Researcher: The target is the chaperone NapD from Planctomycetota: MPLLFGEASAVPISGLIVTFQSSVAEHSNTIAVLRKIPEIDIGESAGSKLAIVIDSETKRRDQEIWDTVQQLPGVIDLAVAMVAFDEDHQAN

The starting nanobody, numbered sequentially along its chain, is: QVQLVESGGGLAKPGGSLRLSCVATGTSFRLVAAGWYRQAPGKDRELVAEIFSGGLINYADSVKGRFTISRDDAKNAVYLQMSDLKSEDTAVYYCNIYAAIPRGGGDVVVEYWGQGTRVTVSS

This is the structural model for those sequences.
Amino acid sequence: MPLLFGEASAVPISGLIVTFQSSVAEHSNTIAVLRKIPEIDIGESAGSKLAIVIDSETKRRDQEIWDTVQQLPGVIDLAVAMVAFDEDHQAN
Amino acid sequence: QVQLVESGGGLAKPGGSLRLSCVATGTSFRLVAAGWYRQAPGKDRELVAEIFSGGLINYADSVKGRFTISRDDAKNAVYLQMSDLKSEDTAVYYCNIYAAIPRGGGDVVVEYWGQGTRVTVSS
């Protein structure tokens, strides 16, 4: 579907902390599902928390990814840790 | 236990259509992710399409606009509608499912693979 009326506004890059109900190491198959999502880069983990970065092309895709991650088995919280806009953002 | 049975493969001509089915049988489960992978002779297995419990869908670039993945939760089935088939679509197609299986204390996520169904597209 073509973009209309500026719906192509920049979607920020989001750094998130995923909190699992137990240690990240106990959720390897859930993490394997996360790896299937091309917009996600998986970062470091500590205890029950896993850092991820989401970089989506559209707001709709970004929301679909957020919803998917929140519904994954073992995930009890998903929180924003950092937000960045496109590479030329705020350079003005 | 969950077992996956793929069907719907076979011979097609270029420009034709096939619909692959993957039916899960056995214990009760909740779909976390499901998809189709394919392996052509002499090549590595590659993603074709996948669908997640939250509705997120992914396609390989080579099949976008031609293939459609869908699911039917009442039948425990995942489908791949293949249209405008090309010779490069010739491969064995495998169903893959990540299932959440109920247990005391929470669900366990388990990965399952089907045995494969062959698709041949020849002019």

Modeller: All structures and outcomes here are computed predictions about the binding interface, not measurements.

Researcher: What happens with the binder substitutions glycine 55 to serine, alanine 100 to serine, valine 109 to alanine and valine 110 to alanine?

Modeller: Together they are computed to be favorable, and this variant becomes the parent sequence. In CDR3, Ser100 packs against target Pro73, which alanine only grazed, while Ala109 keeps its backbone hydrogen bond to target Asn29. Binder Ser53 gains a backbone bond to target Thr68. No single substitution can be credited.

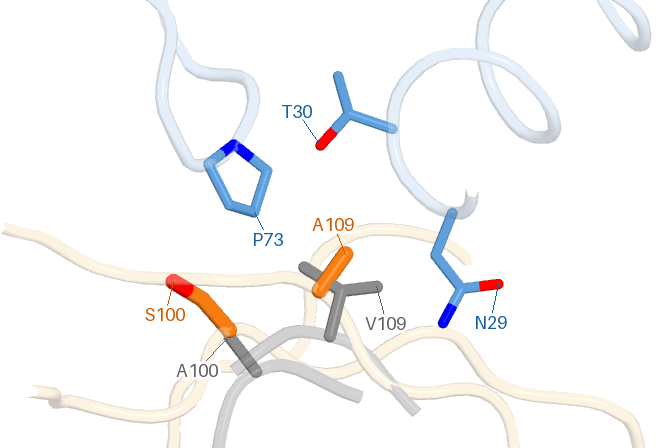
Valine 109 to alanine and alanine 100 to serine near target Asn29, Thr30 and Pro73, with old side chains gray, new ones orange and target residues blue. Only one of the repeated predictions is pictured each time, with dashes for its possible hydrogen bonds; the text counts only contacts that most of the models share.

Researcher: Valine 32 to phenylalanine, with isoleucine 57 to tryptophan?

Modeller: This pair is computed to be strongly unfavorable, with no reliable pose. In the parent, CDR1's Val32 rests on target Pro73 and CDR2's Ile57 bonds through its backbone to target Arg61. The bulky rings may not fit.

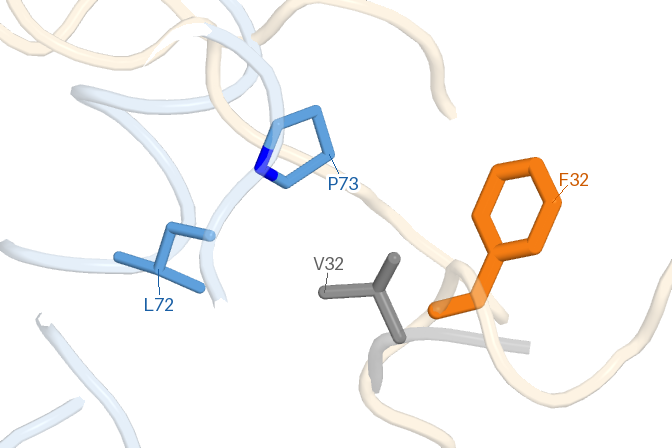
Valine 32 to phenylalanine, overlaid on the parent pose near target Leu72 and Pro73.

Researcher: Phenylalanine 52 to arginine, with serine 53 to threonine?

Modeller: Strongly unfavorable, as computed, and the binder cannot be placed confidently. CDR2's Phe52 ordinarily lies against target Val33, Lys36, Ile37 and Thr68. Arginine would put positive charge on that largely nonpolar patch beside a lysine, a plausible cause.

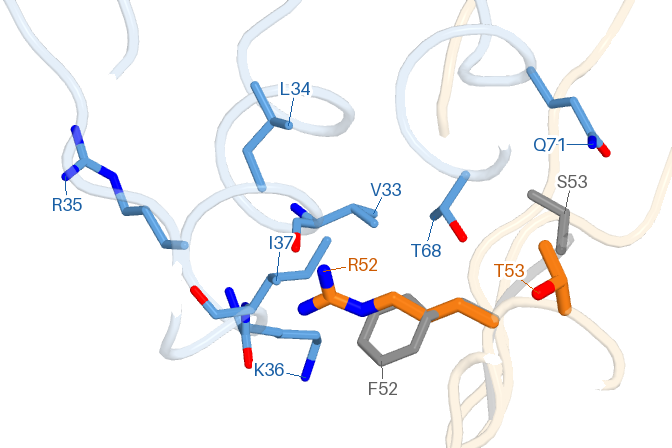
Phenylalanine 52 to arginine and serine 53 to threonine, overlaid on the parent pose near target Val33, Lys36, Ile37 and Thr68.

Researcher: Asparagine 58 to phenylalanine?

Modeller: It is computed to be about neutral, so the parent stays. This CDR2 position trades a hydrogen bond to target Arg61 for packing against target Ile37, Pro38 and Arg61, apparently an even exchange.

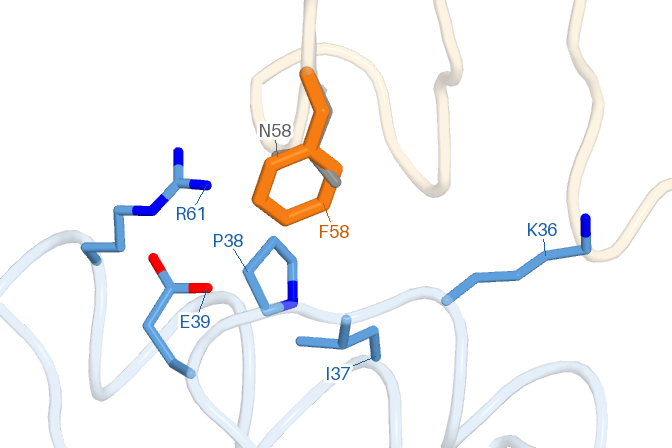
Asparagine 58 to phenylalanine near target Ile37, Pro38 and Arg61.

Researcher: Phenylalanine 52 to isoleucine, serine 53 to arginine, serine 100 to threonine and alanine 109 to isoleucine?

Modeller: The combination is computed to be very unfavorable and yields no dependable pose. It alters the central aromatic ring, its neighbor and two residues facing target Pro73, so the cause cannot be singled out.

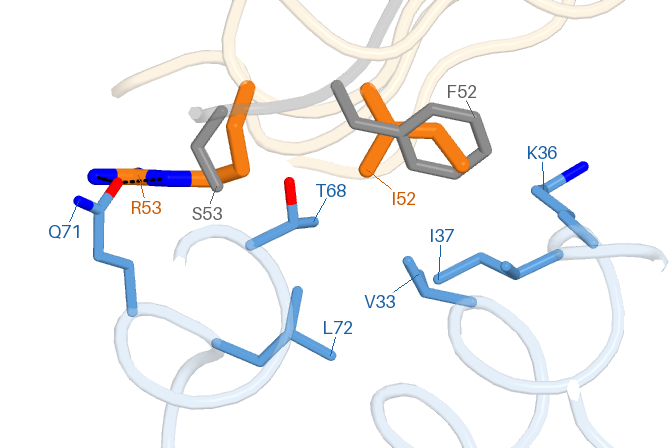
Phenylalanine 52 to isoleucine and serine 53 to arginine near target Val33, Ile37, Thr68 and Gln71.

Researcher: Valine 32 to leucine?

Modeller: That is computed to be unfavorable. The binder adopts a different pose, with Leu32 against target Trp66 instead of Pro73. The longer side chain may suit the original site poorly.

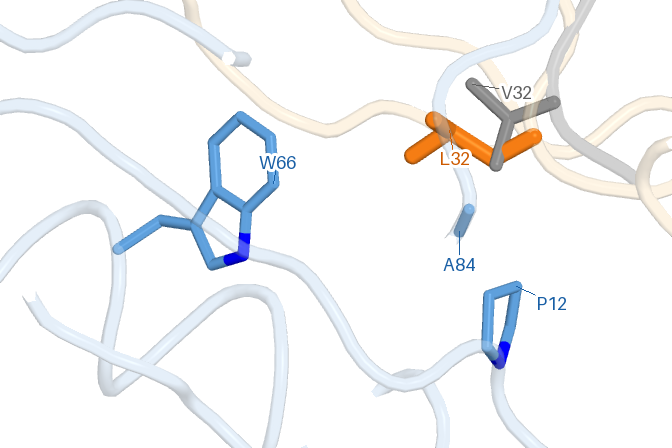
Valine 32 to leucine near target Pro12, Trp66 and Ala84, with the parent overlaid on the new pose.

Researcher: Glycine 54 to aspartate?

Modeller: The computed effect is strongly unfavorable. CDR2's Gly54 skims target Glu64, Asp67, Thr68 and Gln71, whereas aspartate makes no lasting contact, and binder Phe52 and Ser53 both lose Thr68. Crowding or repulsion from the acidic helix could be responsible.

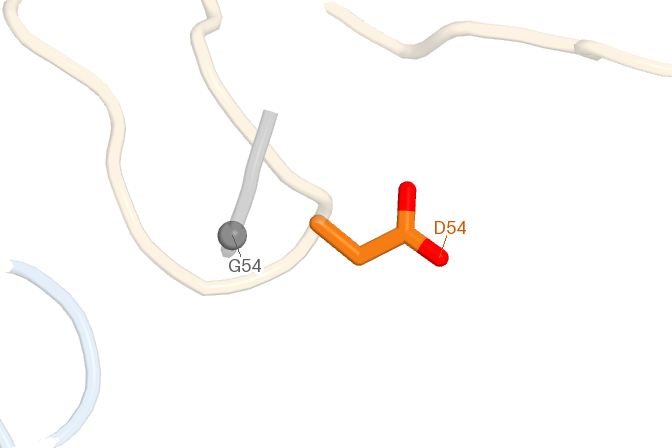
Glycine 54 to aspartate, with the parent overlaid on the new pose and no target residue close enough to draw.

Researcher: Glutamate 50 to aspartate?

Modeller: This is computed to be favorable and gives the new parent sequence. In CDR2, Glu50 forms a salt bridge with target Lys36, while the shorter aspartate keeps the charge but only brushes the lysine in this model. The contacts do not explain the gain.

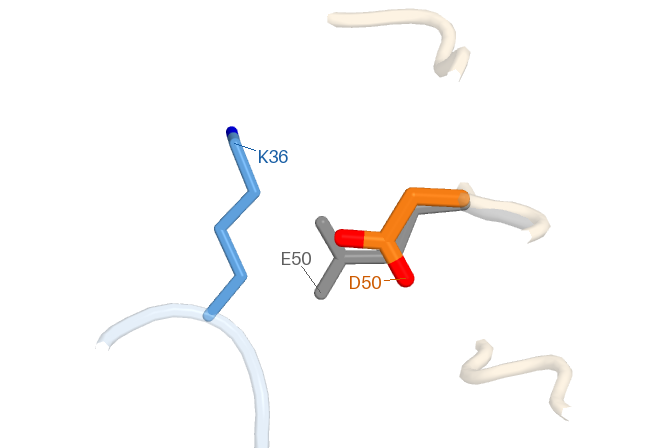
Glutamate 50 to aspartate beside target Lys36.

Researcher: Serine 53 to isoleucine, with glycine 106 to glutamine?

Modeller: The pair is computed to be favorable and is carried forward. Ile53 keeps the backbone bond to target Thr68 and adds packing on target Gln71. In CDR3, Gln106 lies against target Gln21, which glycine hardly reached, and hydrogen-bonds to target Ser22. Either longer side chain could help by extending the interface.

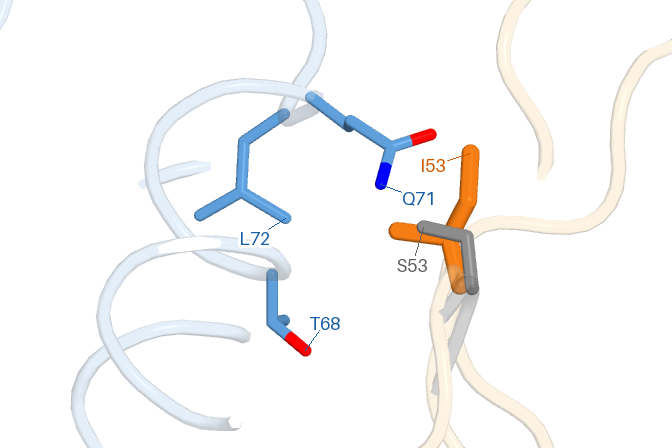
Serine 53 to isoleucine near target Thr68, Gln71 and Leu72.

Researcher: Isoleucine 57 to leucine, with arginine 103 to glutamine?

Modeller: Computed to be favorable, these both enter the parent sequence. Leu57 preserves the backbone bond to target Arg61, position 103 in CDR3 has no stable contact either way, and binder Tyr98 loses its packing on target Lys36. None of this accounts for the improvement.

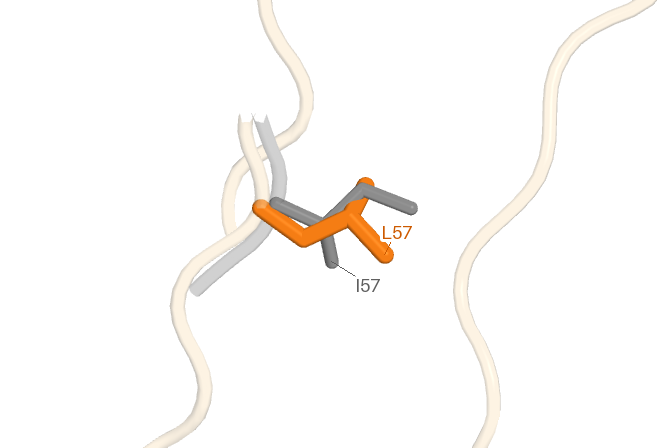
Isoleucine 57 to leucine, with no target residue close enough to draw.

Researcher: Valine 32 to isoleucine, glycine 54 to valine, serine 55 to leucine and tyrosine 98 to tryptophan?

Modeller: This variant is computed to be strongly unfavorable. Ile32 still meets target Pro73, Val54 presses on target Glu64, Asp67 and Thr68, and CDR3's Trp98 adds target Lys36. Leu55 loses a faint touch on Glu64, and binder Ala33 leaves target Val33. Enlarging all four may crowd the interface.

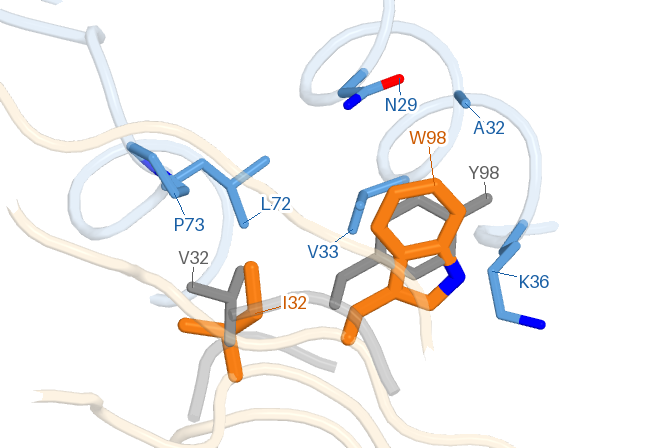
Tyrosine 98 to tryptophan and valine 32 to isoleucine near target Asn29, Val33, Lys36 and Pro73.

Researcher: Valine 32 to leucine, on the current parent?

Modeller: Here it is computed to be strongly unfavorable. Leu32 reaches target Asn29 and Val33 as well as Pro73, but binder Ser100 loses Pro73. The extra bulk seems to come at CDR3's expense.

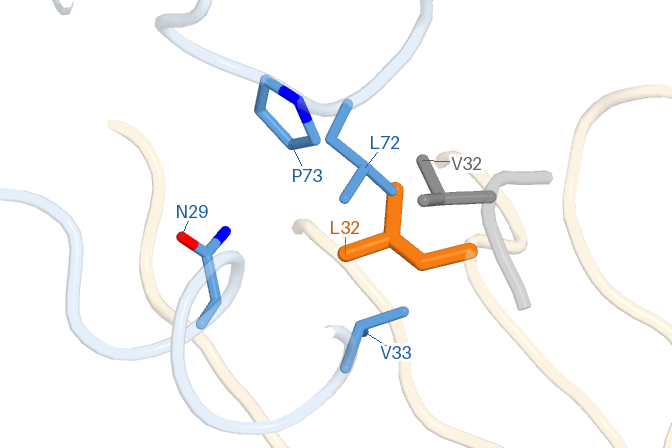
Valine 32 to leucine near target Asn29, Val33, Leu72 and Pro73.

Researcher: Leucine 56 to tyrosine, asparagine 58 to isoleucine, tyrosine 98 to proline and glutamine 106 to histidine?

Modeller: Together they are computed to be very unfavorable, leaving no trustworthy pose. In the parent, CDR2's Leu56 covers target Ile37, Arg61, Ile65 and Thr68, and Tyr98 covers target Asn29, Ala32 and Val33. Both patches change, along with two hydrogen-bonding side chains, and proline may distort CDR3.

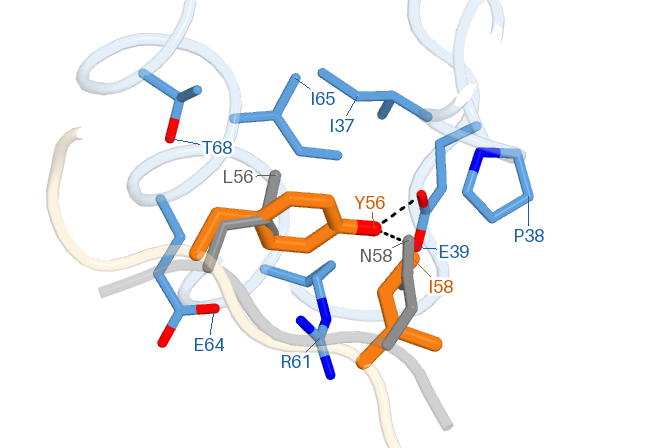
Leucine 56 to tyrosine and asparagine 58 to isoleucine near target Ile37, Pro38, Arg61 and Ile65.

Researcher: Arginine 30 to glycine, with phenylalanine 52 to leucine?

Modeller: The result is computed to be unfavorable. CDR1 loses Arg30's hydrogen bond to the backbone of target Gln71, and binder Asn58 slips off target Pro38. Leu52 touches the same residues as phenylalanine, though perhaps less fully.

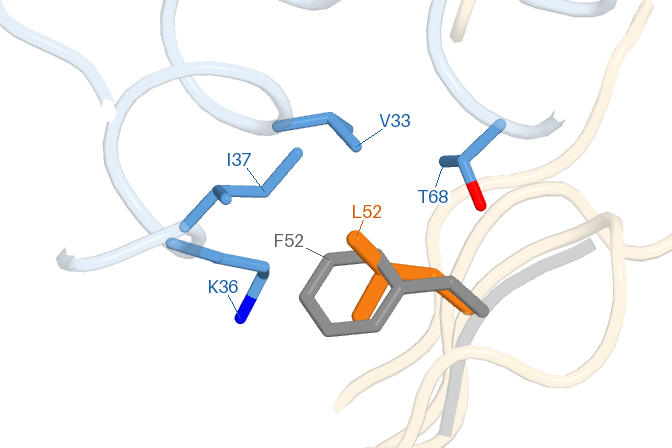
Phenylalanine 52 to leucine near target Val33, Lys36, Ile37 and Thr68.

Researcher: Valine 32 to methionine, with tyrosine 98 to isoleucine?

Modeller: A strongly unfavorable change is computed. Met32 extends to target Leu72, but binder Ser100 again loses target Pro73, and Arg30 loses its hydrogen bond. Ile98 reaches target Lys36 while giving up target Asn29 and Ala32, suggesting that the ring covers this helix better.

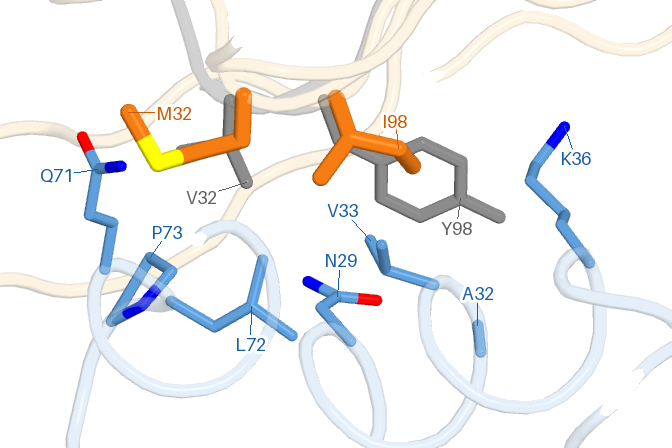
Tyrosine 98 to isoleucine and valine 32 to methionine near target Asn29, Ala32, Val33 and Pro73.

Researcher: Asparagine 96 to glutamine, aspartate 107 to threonine, alanine 109 to tyrosine and glutamate 111 to threonine?

Modeller: These CDR3 substitutions are computed to be strongly unfavorable. Position 107 loses its packing on target Pro73 and its backbone bond to target Gly74, while position 109 loses its backbone bond to target Asn29. Positions 96 and 111 had little contact to lose. The loop appears to shift off its anchors.

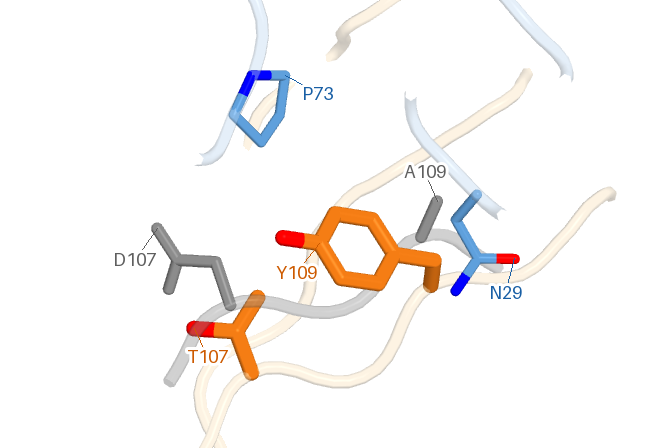
Alanine 109 to tyrosine and aspartate 107 to threonine near target Asn29 and Pro73, with the parent overlaid on the new pose.

Researcher: Phenylalanine 52 to tryptophan, with glycine 54 to tyrosine?

Modeller: The pairing is computed to be very unfavorable, and no convincing pose emerges. Phe52 is already well surrounded and Gly54 sits close to target Asp67 and Gln71, so there may be no room for larger residues.

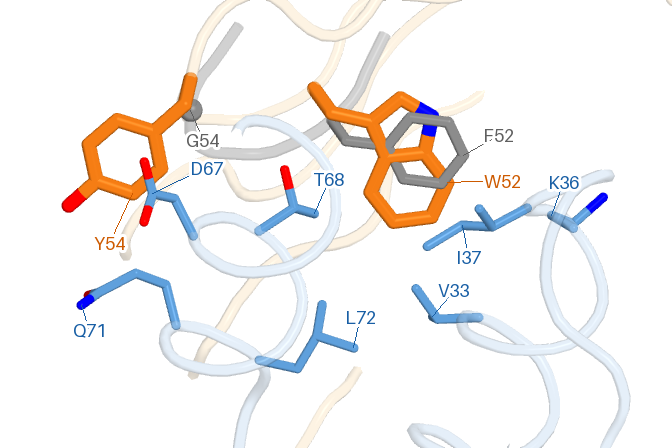
Phenylalanine 52 to tryptophan and glycine 54 to tyrosine near target Val33, Ile37, Asp67 and Thr68.

Researcher: Phenylalanine 52 to leucine, with tyrosine 98 to serine?

Modeller: This is computed to be unfavorable. Leu52 keeps its neighbors, but little Ser98 only grazes the target helix that tyrosine covered. Binder Asp50 also loses a salt bridge that it makes with target Lys36 in the current parent.

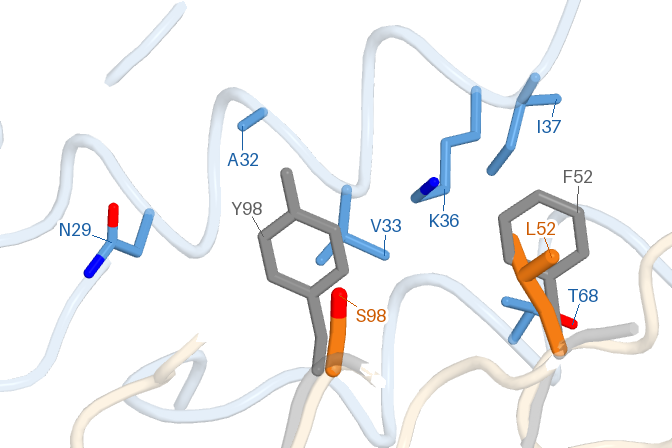
Phenylalanine 52 to leucine and tyrosine 98 to serine near target Asn29, Ala32, Val33 and Lys36.

Researcher: Arginine 30 to asparagine, with serine 55 to leucine?

Modeller: The computed outcome is essentially unchanged, and the parent stays. Position 30 loses its bond to target Gln71, while Leu55 packs on target Glu64, which serine merely brushed. The effects may cancel, or both may be small.

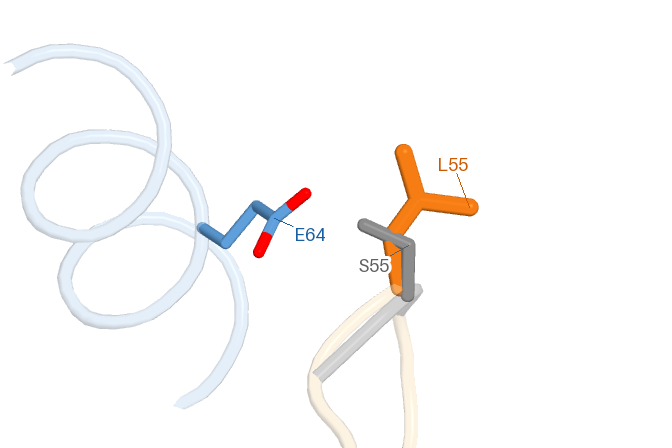
Serine 55 to leucine beside target Glu64.

Researcher: Which design is best overall?

Modeller: The current parent sequence, carrying Asp50, Ile53, Ser55, Leu57, Ser100, Gln103, Gln106, Ala109 and Ala110. It is computed to be far more favorable than the start, with a confidently predicted interface: QVQLVESGGGLAKPGGSLRLSCVATGTSFRLVAAGWYRQAPGKDRELVADIFIGSLLNYADSVKGRFTISRDDAKNAVYLQMSDLKSEDTAVYYCNIYASIPQGGQDVAAEYWGQGTRVTVSS

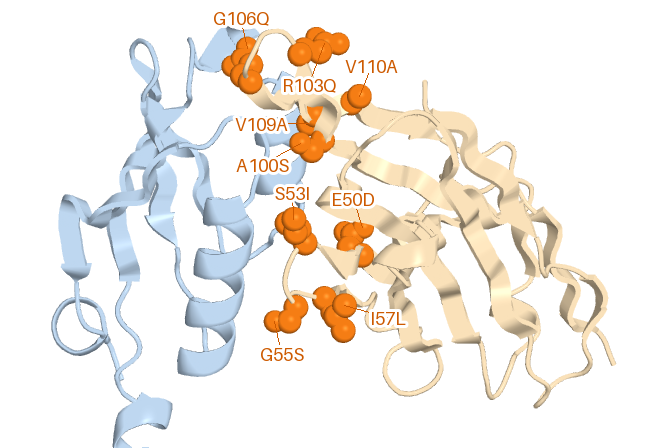
The final complex, with the target pale blue, the binder pale orange and substituted side chains as orange spheres.

Researcher: What does this target want from a binder?

Modeller: The predictions favor nonpolar cover over target Val33, Ile37 and Thr68, supplied by binder Phe52, Leu56 and Tyr98, though those positions were only changed alongside others. Target Lys36 suits an acidic partner, with aspartate preferred to glutamate at binder position 50. Around target Pro73, they favor compact binder residues: Val32, Ser100 and Ala109.

The best design also keeps backbone bonds from binder positions 53, 57, 107 and 109 to target Thr68, Arg61, Gly74 and Asn29, respectively. Binder Ile53 and Gln106 extend its edges, while positions 30, 55 and 58 appear more tolerant.

The predictions argue against enlarging binder Val32, replacing Gly54, especially with an acid, or giving up the rings of Phe52 and Tyr98. Added contacts are no gain when they appear to dislodge neighboring ones.